# Designing a minibinder for small ribosomal subunit protein bS6

Target, small ribosomal subunit protein bS6: MRHYEVMVILDPDLEERAVSPLIETFLAVVRNGGGKVEKVDTWGRRRLSYEINKKPEGIYSVIDINATPDVVKELDRQLNLNESVLRTKVLRPETH

Starting binder: GYIEILATAPGETEPHKLRRAPVPPSEITDAELRRRGRQAAQMFALEYPGKIKPGDPVTVTLYYTESDDESKIGENRKTYTFPIQ

Backbone model:
């Protein structure tokens, strides 16, 4: 078990009611793999300095988890396949 | 309490407002402000794929107040520079 920060920028065209269920699908990947979700911090819509896929905004969320590297690999794979995830990055907050 | 976080990209002088949020006064500590700043810097870099590279410095400014009066948010300031991971 290691602490990871999972950073996502979601498609701004998502309906407001669809944001939380989408995030929950990724949280389920963590929990089903035996990990723990420590915090979900959704920043909301923010205007991007540069467009992503011709979209001038994005929905920002940071997810703190404790999970094995294998669970994180599966989460990363699913995030990168999802059409509503414009950008994603997984970090270990205590690295240099 | 309240915080506002701004970031400045390498080679620029104009900061970008990233977020403004309530925060419990107990979380207004040097360690927690630094943690929030580092996190904000990494999120900011994610907007700039290819322009902000791993190792590049991003400067973050946090304005904050322990008061429940949000108008006092500008009374305190901390500035950090983080290398992007």
């Amino acid at each position: 078990m290691r602490h990871y920060e999972v950073m996502v920028i979601l498609d701004p065209d998502l309906e407001e009611r669809a944001v939380s269920p989408l995030i929950e699908t990724f949280l389920a990947v963590v929990r089903n793999g035996g990990g723990k979700v420590e915090k979900v911090d959704t920043w909301g819509r923010r205007r991007l300095s540069y467009e992503i896929n011709k979209k001038p905004e994005g929905i920002y969320s940071v997810i703190d988890i404790n999970a094995t590297p294998d669970v994180v690999k599966e989460l990363d794979r699913q995030l990168n396949l999802n059409e509503s995830v414009l950008r994603t990055k997984v970090l270990r907050p205590e690295t240099h | 309490g309240y915080i506002e976080i701004l970031a400045t990209a390498p080679g620029e002088t104009e900061p970008h407002k990233l977020r403004r949020a309530p925060v419990p006064p107990s979380e207004i500590t040097d360690a927690e402000l630094r943690r929030r700043g580092r996190q904000a810097a990494q999120m900011f870099a994610l907007e700039y794929p290819g322009k902000i590279k791993p190792g590049d410095p991003v400067t973050v400014t946090l304005y904050y107040t322990e008061s429940d009066d949000e108008s006092k948010i500008g009374e305190n300031r901390k500035t950090y520079t983080f290398p992007i991971q």

All structures here are computed rather than measured, and the effect of each mutation is inferred from how a model rates the interface.

## Step 1: R38E and E47Q

On the binder's helix, Arg38 forms a salt bridge with target Glu5, while Glu47 pairs with target Arg46 and hydrogen-bonds to target Ser49 and Tyr60. What happens when one charge is reversed and the other neutralized?

Prediction: The pair is harmful. Glu38 loses contact, and Gln47 only rests against target Tyr60. An acid probably suits the neighborhood of target Glu5 poorly, though either mutation could be responsible.

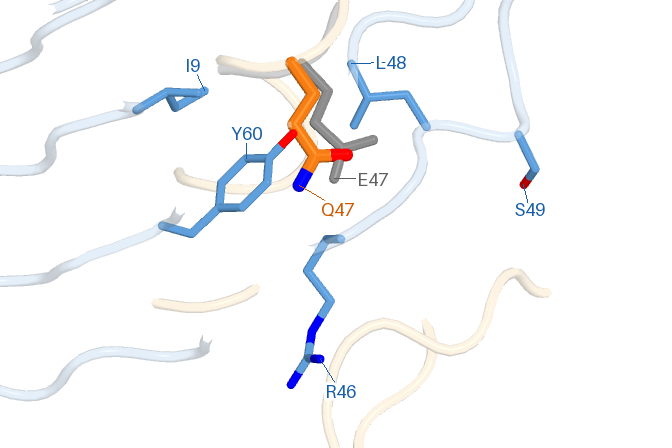
E47Q beside target Arg46, Ser49 and Tyr60, with the old side chain gray, the new one orange and target residues blue. Dashes in these pictures mark polar contacts in a single prediction; the text counts only contacts that most of the models share.

## Step 2: A40N and E47Q

Binder Ala40, in the helix, just grazes target Trp43. How does asparagine fare there, with Gln47 again replacing the binder's partner for target Arg46?

Prediction: This is very harmful, and the model cannot place the binder reliably. Gln47 still allowed a defined complex in step 1, so suspicion falls on Asn40, which may crowd a tight space.

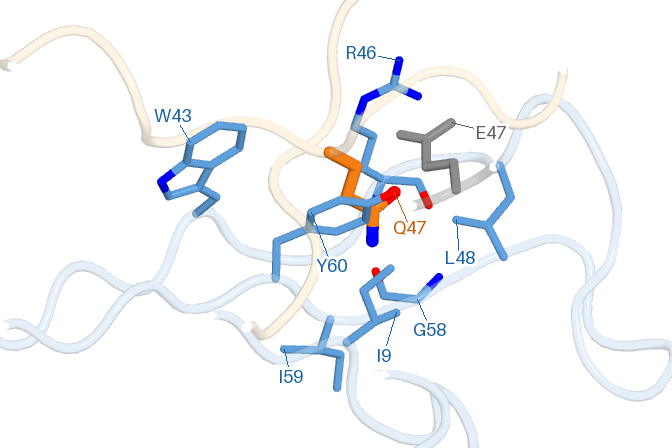
E47Q near target Trp43, Arg46 and Tyr60.

## Step 3: R19H, E47V and Y48K

Binder Arg19, on a strand, pairs with target Asp41 and lies against target Trp43. Binder Glu47 pairs with target Arg46, and binder Tyr48 contacts target Ser49 and Tyr50. What comes of replacing all three?

Prediction: The set is harmless, with no appreciable change. His19 stays against target Trp43 and Val47 against target Tyr60, while Lys48 loses contact. New salt bridges from binder Arg35 and Arg36 to target Asp64 and Asp41 may offset the losses.

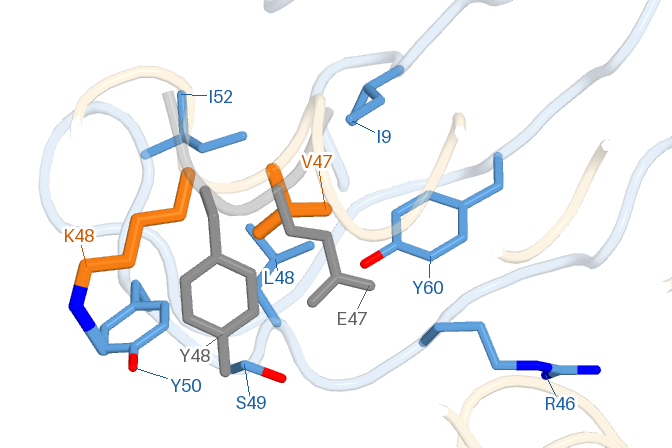
E47V and Y48K with target Arg46, Ser49, Tyr50 and Tyr60.

## Step 4: L18M and E47K

The binder's strand residue Leu18 brushes target Trp43 and Arg46. What follows if it becomes methionine while binder Glu47, the partner of that arginine, turns positive?

Prediction: The change is helpful, and this becomes the parent sequence. The binder shifts, bringing its Met43 against target Ile9. Lys47 lies along target Leu48 and Tyr60 and gains a backbone hydrogen bond to target Arg87, while Met18 only skims target Trp43. The new seating may outweigh the lost salt bridge, but neither mutation can be credited alone.

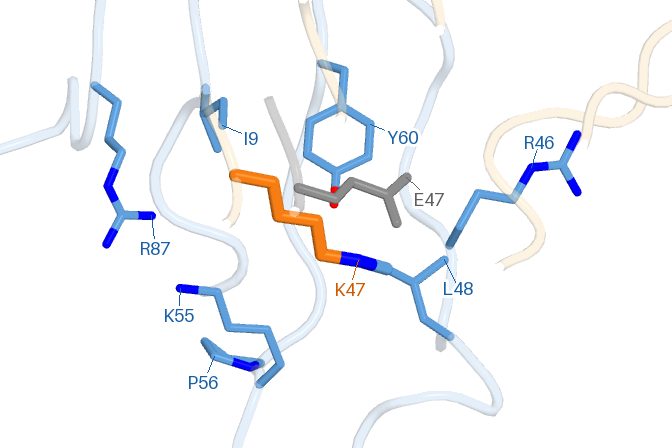
E47K among target Arg46, Leu48, Tyr60 and Arg87.

## Step 5: L6F, Y48Q and P49E

Binder Leu6, on the first strand, is at most marginal to the interface, and binder Tyr48 now has no stable contact. The binder's loop residue Pro49 rests on target Arg87. What do these substitutions bring?

Prediction: They are helpful together and are carried into the parent sequence. Glu49 keeps the contact with target Arg87 and adds a salt bridge, the likeliest source of the gain, since Phe6 and Gln48 form no lasting contacts. In this model, binder Lys47 pairs with target Glu57, and binder Met18 lies against target Trp43 and Tyr60.

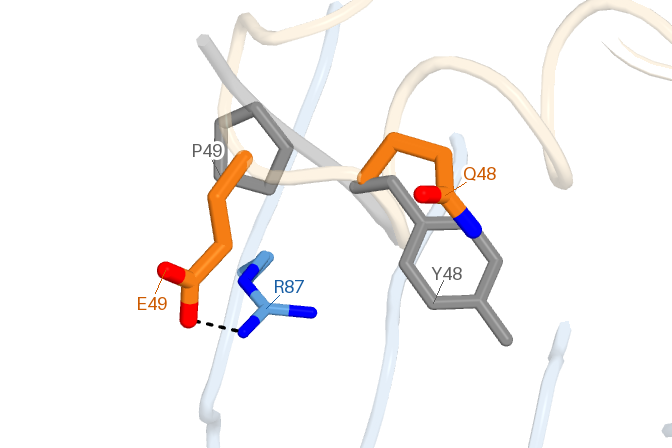
P49E and Y48Q, shown with target Arg87.

## Step 6: L46A and E70R

Binder Leu46, in the helix, nestles among target Met7, Ile9, Arg87, Thr88 and Lys89. The binder's loop residue Glu70 has no stable target contact. What is the effect of shortening one and reversing the other's charge?

Prediction: The result is very harmful. Ala46 only grazes target Arg87, and Arg70 finds no partner. Losing leucine's buried nonpolar surface is the probable cause.

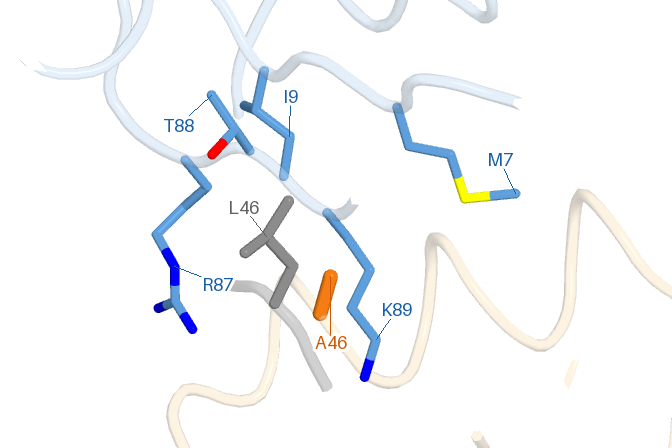
L46A with target Met7, Ile9, Arg87, Thr88 and Lys89.

## Step 7: R19Y and R38Y

Binder Arg19 and Arg38 pair with target Asp41 and Glu5, respectively. How do tyrosines compare?

Prediction: The exchange is harmful. Tyr19 still leans on target Trp43, but Tyr38 hardly reaches target Glu5. Neutral rings cannot form those salt bridges, and a new one between binder Arg34 and target Glu94 apparently does not compensate.

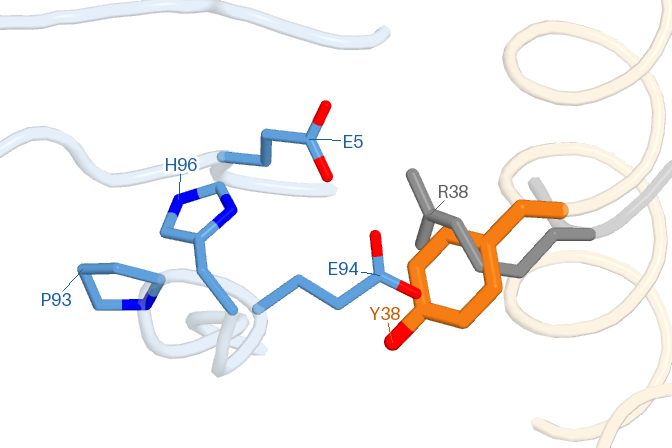
R38Y near target Glu5, Pro93 and Glu94.

## Step 8: E4D, R38G and E70Y

Binder Glu4 and Glu70 have no stable target contacts, whereas binder Arg38 pairs with target Glu5. How does this combination fare?

Prediction: It proves very harmful. None of the new residues engages the target. Glycine removes the salt bridge and, being so flexible, may also loosen the helix.

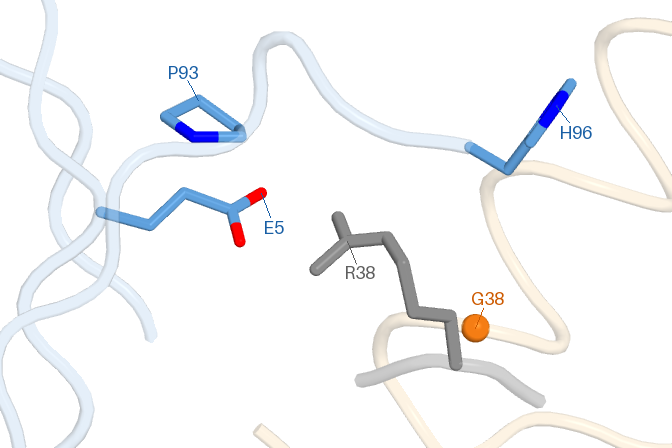
R38G with target Glu5, Pro93 and His96.

## Step 9: A40P and Q85L

Binder Ala40 sits close to target Trp43. The binder's terminal Gln85 contacts target Leu91 and makes a backbone hydrogen bond to target Lys89. What do proline and leucine do here?

Prediction: Together they are very harmful. The binder moves, Pro40 makes no stable contact, and Leu85 loses the hydrogen bond. Proline lacks the amide hydrogen a helix needs, so distortion is a plausible contributor.

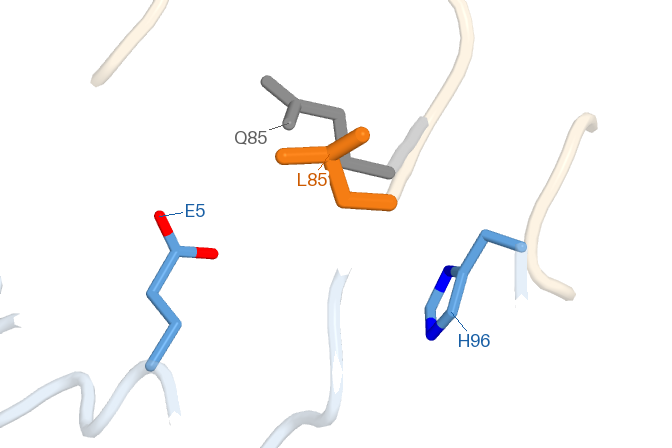
Q85L with target Glu5 and His96.

## Step 10: Q39L, K47E and E49P

The binder's helix residue Gln39 hydrogen-bonds to target Glu5 and touches target Met7. Binder Lys47 and Glu49 pair with target Glu57 and Arg87. What if the first becomes leucine and the others revert?

Prediction: The effect is harmful. Leu39 touches target Glu5 and Val62 without hydrogen bonding. Glu47 recovers its links to target Arg46, Ser49 and Tyr60, while Pro49 simply rests on target Arg87. The recovered bonds seem worth less than those surrendered.

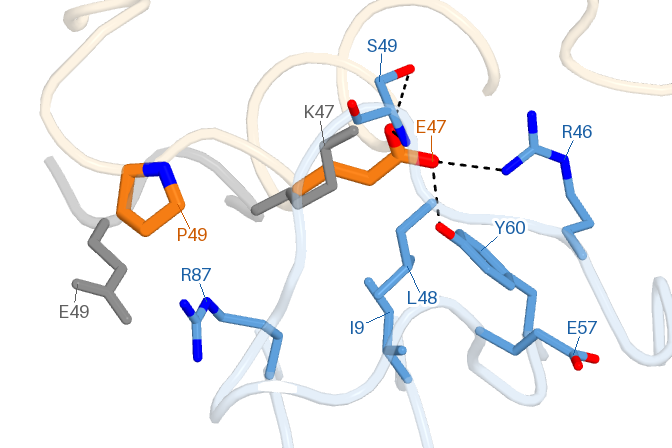
K47E and E49P among target Arg46, Glu57, Tyr60 and Arg87.

## Step 11: A40M, L46A and K47Y

Binder Ala40 borders target Trp43, binder Leu46 covers target Met7 and Ile9, and binder Lys47 pairs with target Glu57. What comes of redistributing bulk along the helix?

Prediction: The mutations are very harmful, leaving no trustworthy complex. Ala46 is suspect after step 6, and Met40 or Tyr47 may add to the damage.

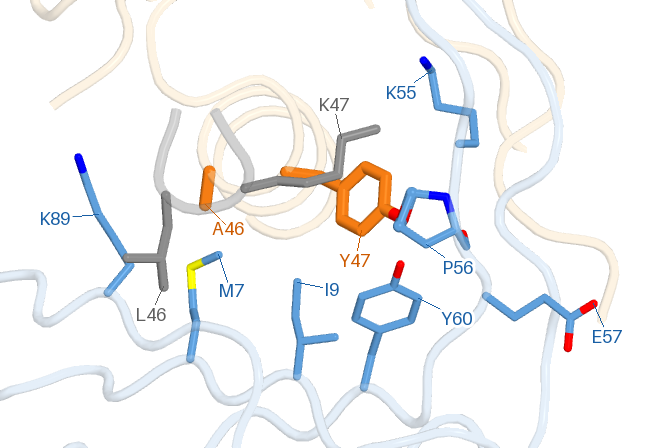
K47Y and L46A with target Met7, Ile9, Glu57 and Tyr60.

## Step 12: R19L and E70V

Binder Arg19 engages target Asp41 and Trp43, while binder Glu70 has no steady partner. What happens when both become hydrophobic?

Prediction: A very harmful change results. Leu19 keeps the contact with target Trp43 but loses the salt bridge, and Val70 touches nothing on the target consistently. Because step 3 tolerated losing that bridge, the contacts do not fully explain the drop.

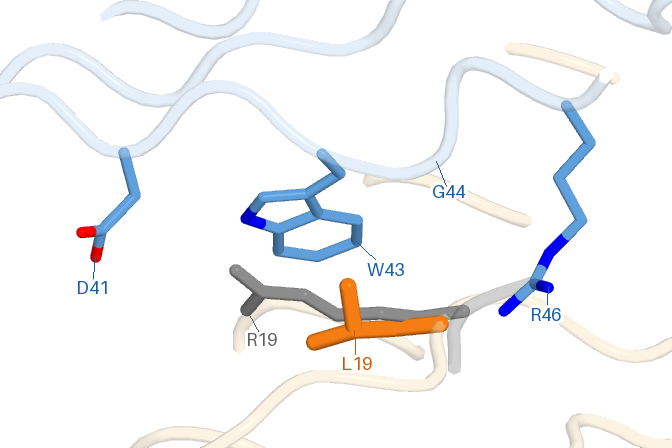
R19L beside target Asp41 and Trp43.

## Step 13: M18I, R38F and Q39D

Binder Met18 lies against target Trp43 and Tyr60, and binder Arg38 and Gln39 both bond to target Glu5. How do their replacements fare?

Prediction: This trio is very harmful, and the binder's placement becomes uncertain. Removing a positive charge and adding a negative one near target Glu5 probably trades attraction for repulsion, though Ile18 may contribute.

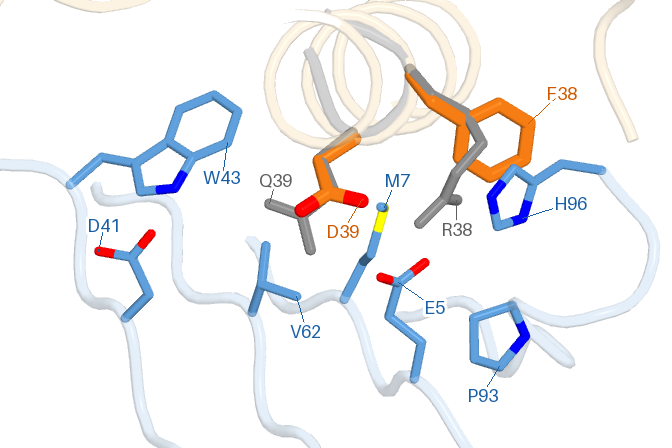
Q39D and R38F near target Glu5, Met7 and Trp43.

## Step 14: A40W, L46S and E70L

Binder Ala40 skims target Trp43, binder Leu46 sits on target Met7 and Ile9, and binder Glu70 lacks a target partner. What do tryptophan, serine and leucine offer in their places?

Prediction: They are very harmful, with no dependable binding arrangement. Small, polar serine is likely a poor cover for the nonpolar patch, and tryptophan may not fit.

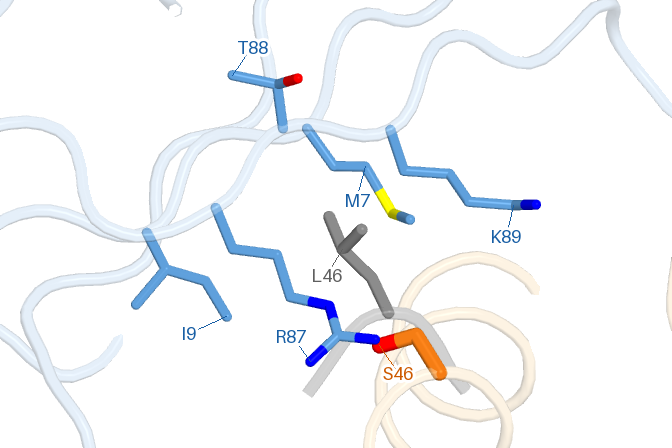
L46S with target Met7, Ile9 and Arg87.

## Step 15: R19G, R35L and E49A

Binder Arg19 and Glu49 pair with target Asp41 and Arg87, while the binder's helix residue Arg35 sits near the like-charged target Lys39. What is the balance of removing all three charges?

Prediction: On balance it is very harmful, and the model settles on no clear complex. Any relief from repulsion is presumably outweighed by the lost salt bridges and by glycine's flexibility in a strand.

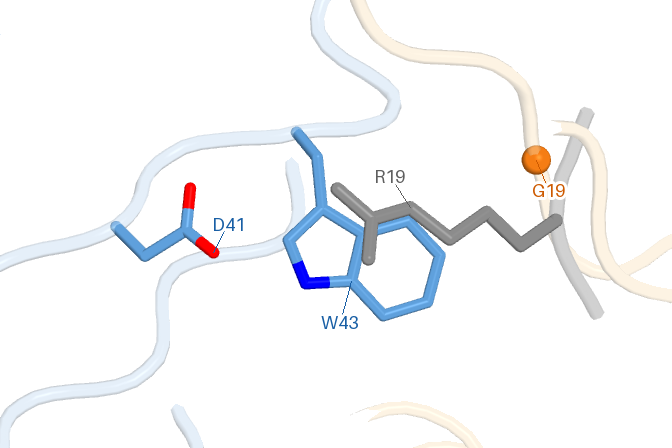
R19G beside target Asp41 and Trp43.

## Step 16: Q39Y and L46A

Binder Gln39 bonds to target Glu5, and it shares target Met7 with binder Leu46. What if the first grows while the second shrinks?

Prediction: The trade is very harmful, giving no reliable placement. Tyr39 apparently cannot make up for the missing leucine and may itself crowd the interface.

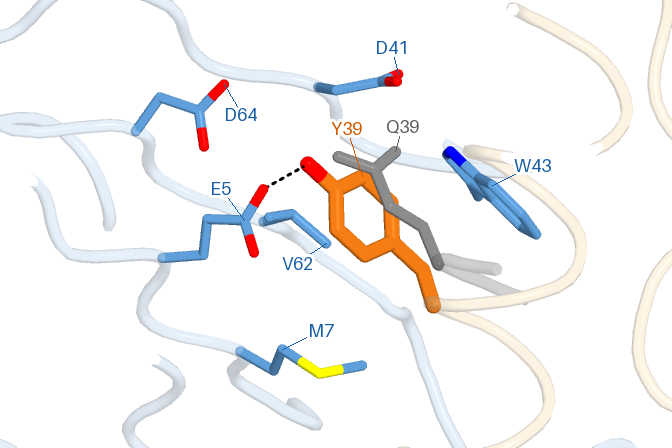
Q39Y among target Glu5, Met7, Trp43 and Val62.

## Step 17: A40V, M43F and L46Y

Binder Met43 spans target Met7, Ile9, Trp43 and Tyr60, flanked on the helix by Ala40, near target Trp43, and Leu46, on target Met7 and Ile9. What does enlarging all three do?

Prediction: The added bulk is very harmful. Val40 meets target Trp43 and Phe43 also reaches target Val62, but Tyr46 loses contact with target Met7, Thr88 and Lys89. The binder shifts, suggesting that larger side chains disturb a close fit.

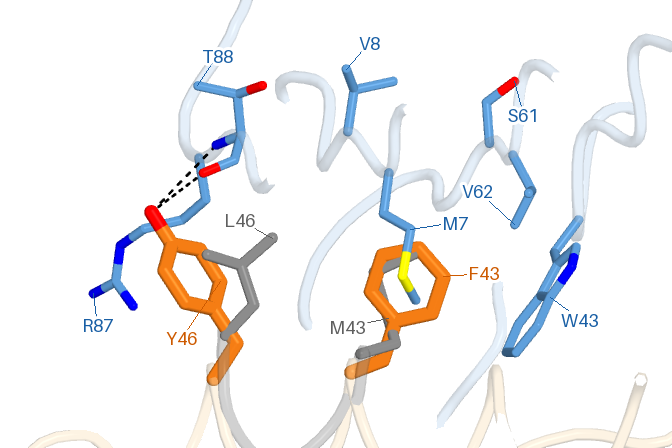
M43F and L46Y with target Met7, Trp43, Val62 and Arg87.

## Step 18: K47E and E49P

Binder Lys47 and Glu49 pair with target Glu57 and Arg87. What happens when they revert with binder Gln39 left intact?

Prediction: Reverting is harmful. Glu47 hydrogen-bonds to target Ser49 and Tyr60, and Pro49 rests on target Arg87, but both salt bridges disappear. This supports Lys47 and Glu49 as a pair and shows that a loss like step 10's does not require Q39L.

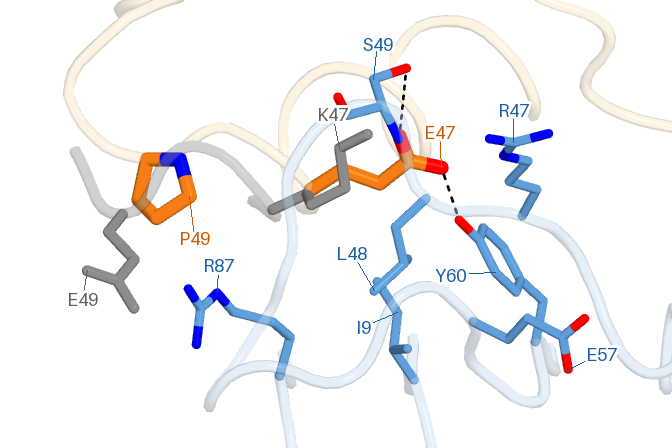
K47E and E49P with target Ser49, Glu57, Tyr60 and Arg87.

## What the predictions favor

The best design comes from step 5 and carries L6F, L18M, E47K, Y48Q and P49E. Its modelled interface is confident and is predicted to be far better than the starting one.

Final binder: GYIEIFATAPGETEPHKMRRAPVPPSEITDAELRRRGRQAAQMFALKQEGKIKPGDPVTVTLYYTESDDESKIGENRKTYTFPIQ

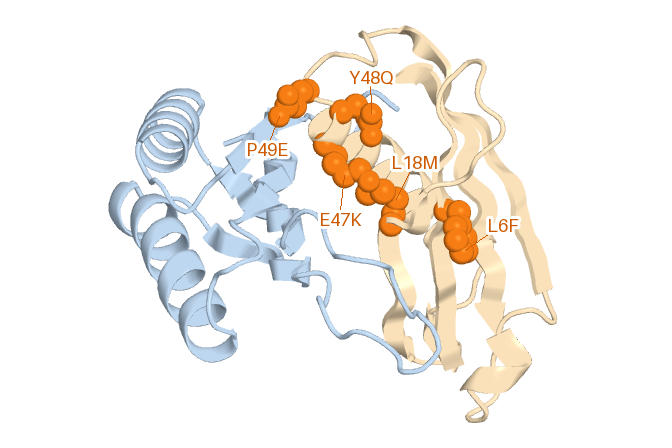
The final complex, with the target pale blue, the binder pale orange and side chains that differ from the start as orange spheres.

The predictions favor a helix that lays medium-sized nonpolar side chains on the target's sheet. Binder Met43 and Leu46 cover target Met7 and Ile9, with binder Gln42 reaching target Leu91 and binder Met18 meeting target Trp43 and Tyr60.

Around this core, they favor complementary polar groups: binder Arg19 for target Asp41, binder Arg38 and Gln39 for target Glu5, binder Lys47 for target Glu57, and binder Glu49 for target Arg87. Binder Gln85 adds a backbone hydrogen bond to target Lys89.

They argue against shrinking binder Leu46 or making it aromatic, replacing the small binder Ala40, placing acids near target Glu5, and putting glycine or proline within the helix. Every variant that replaces binder Glu70 also fares badly, which its contacts do not explain. Since all mutations come in groups, these preferences for individual positions remain inferences.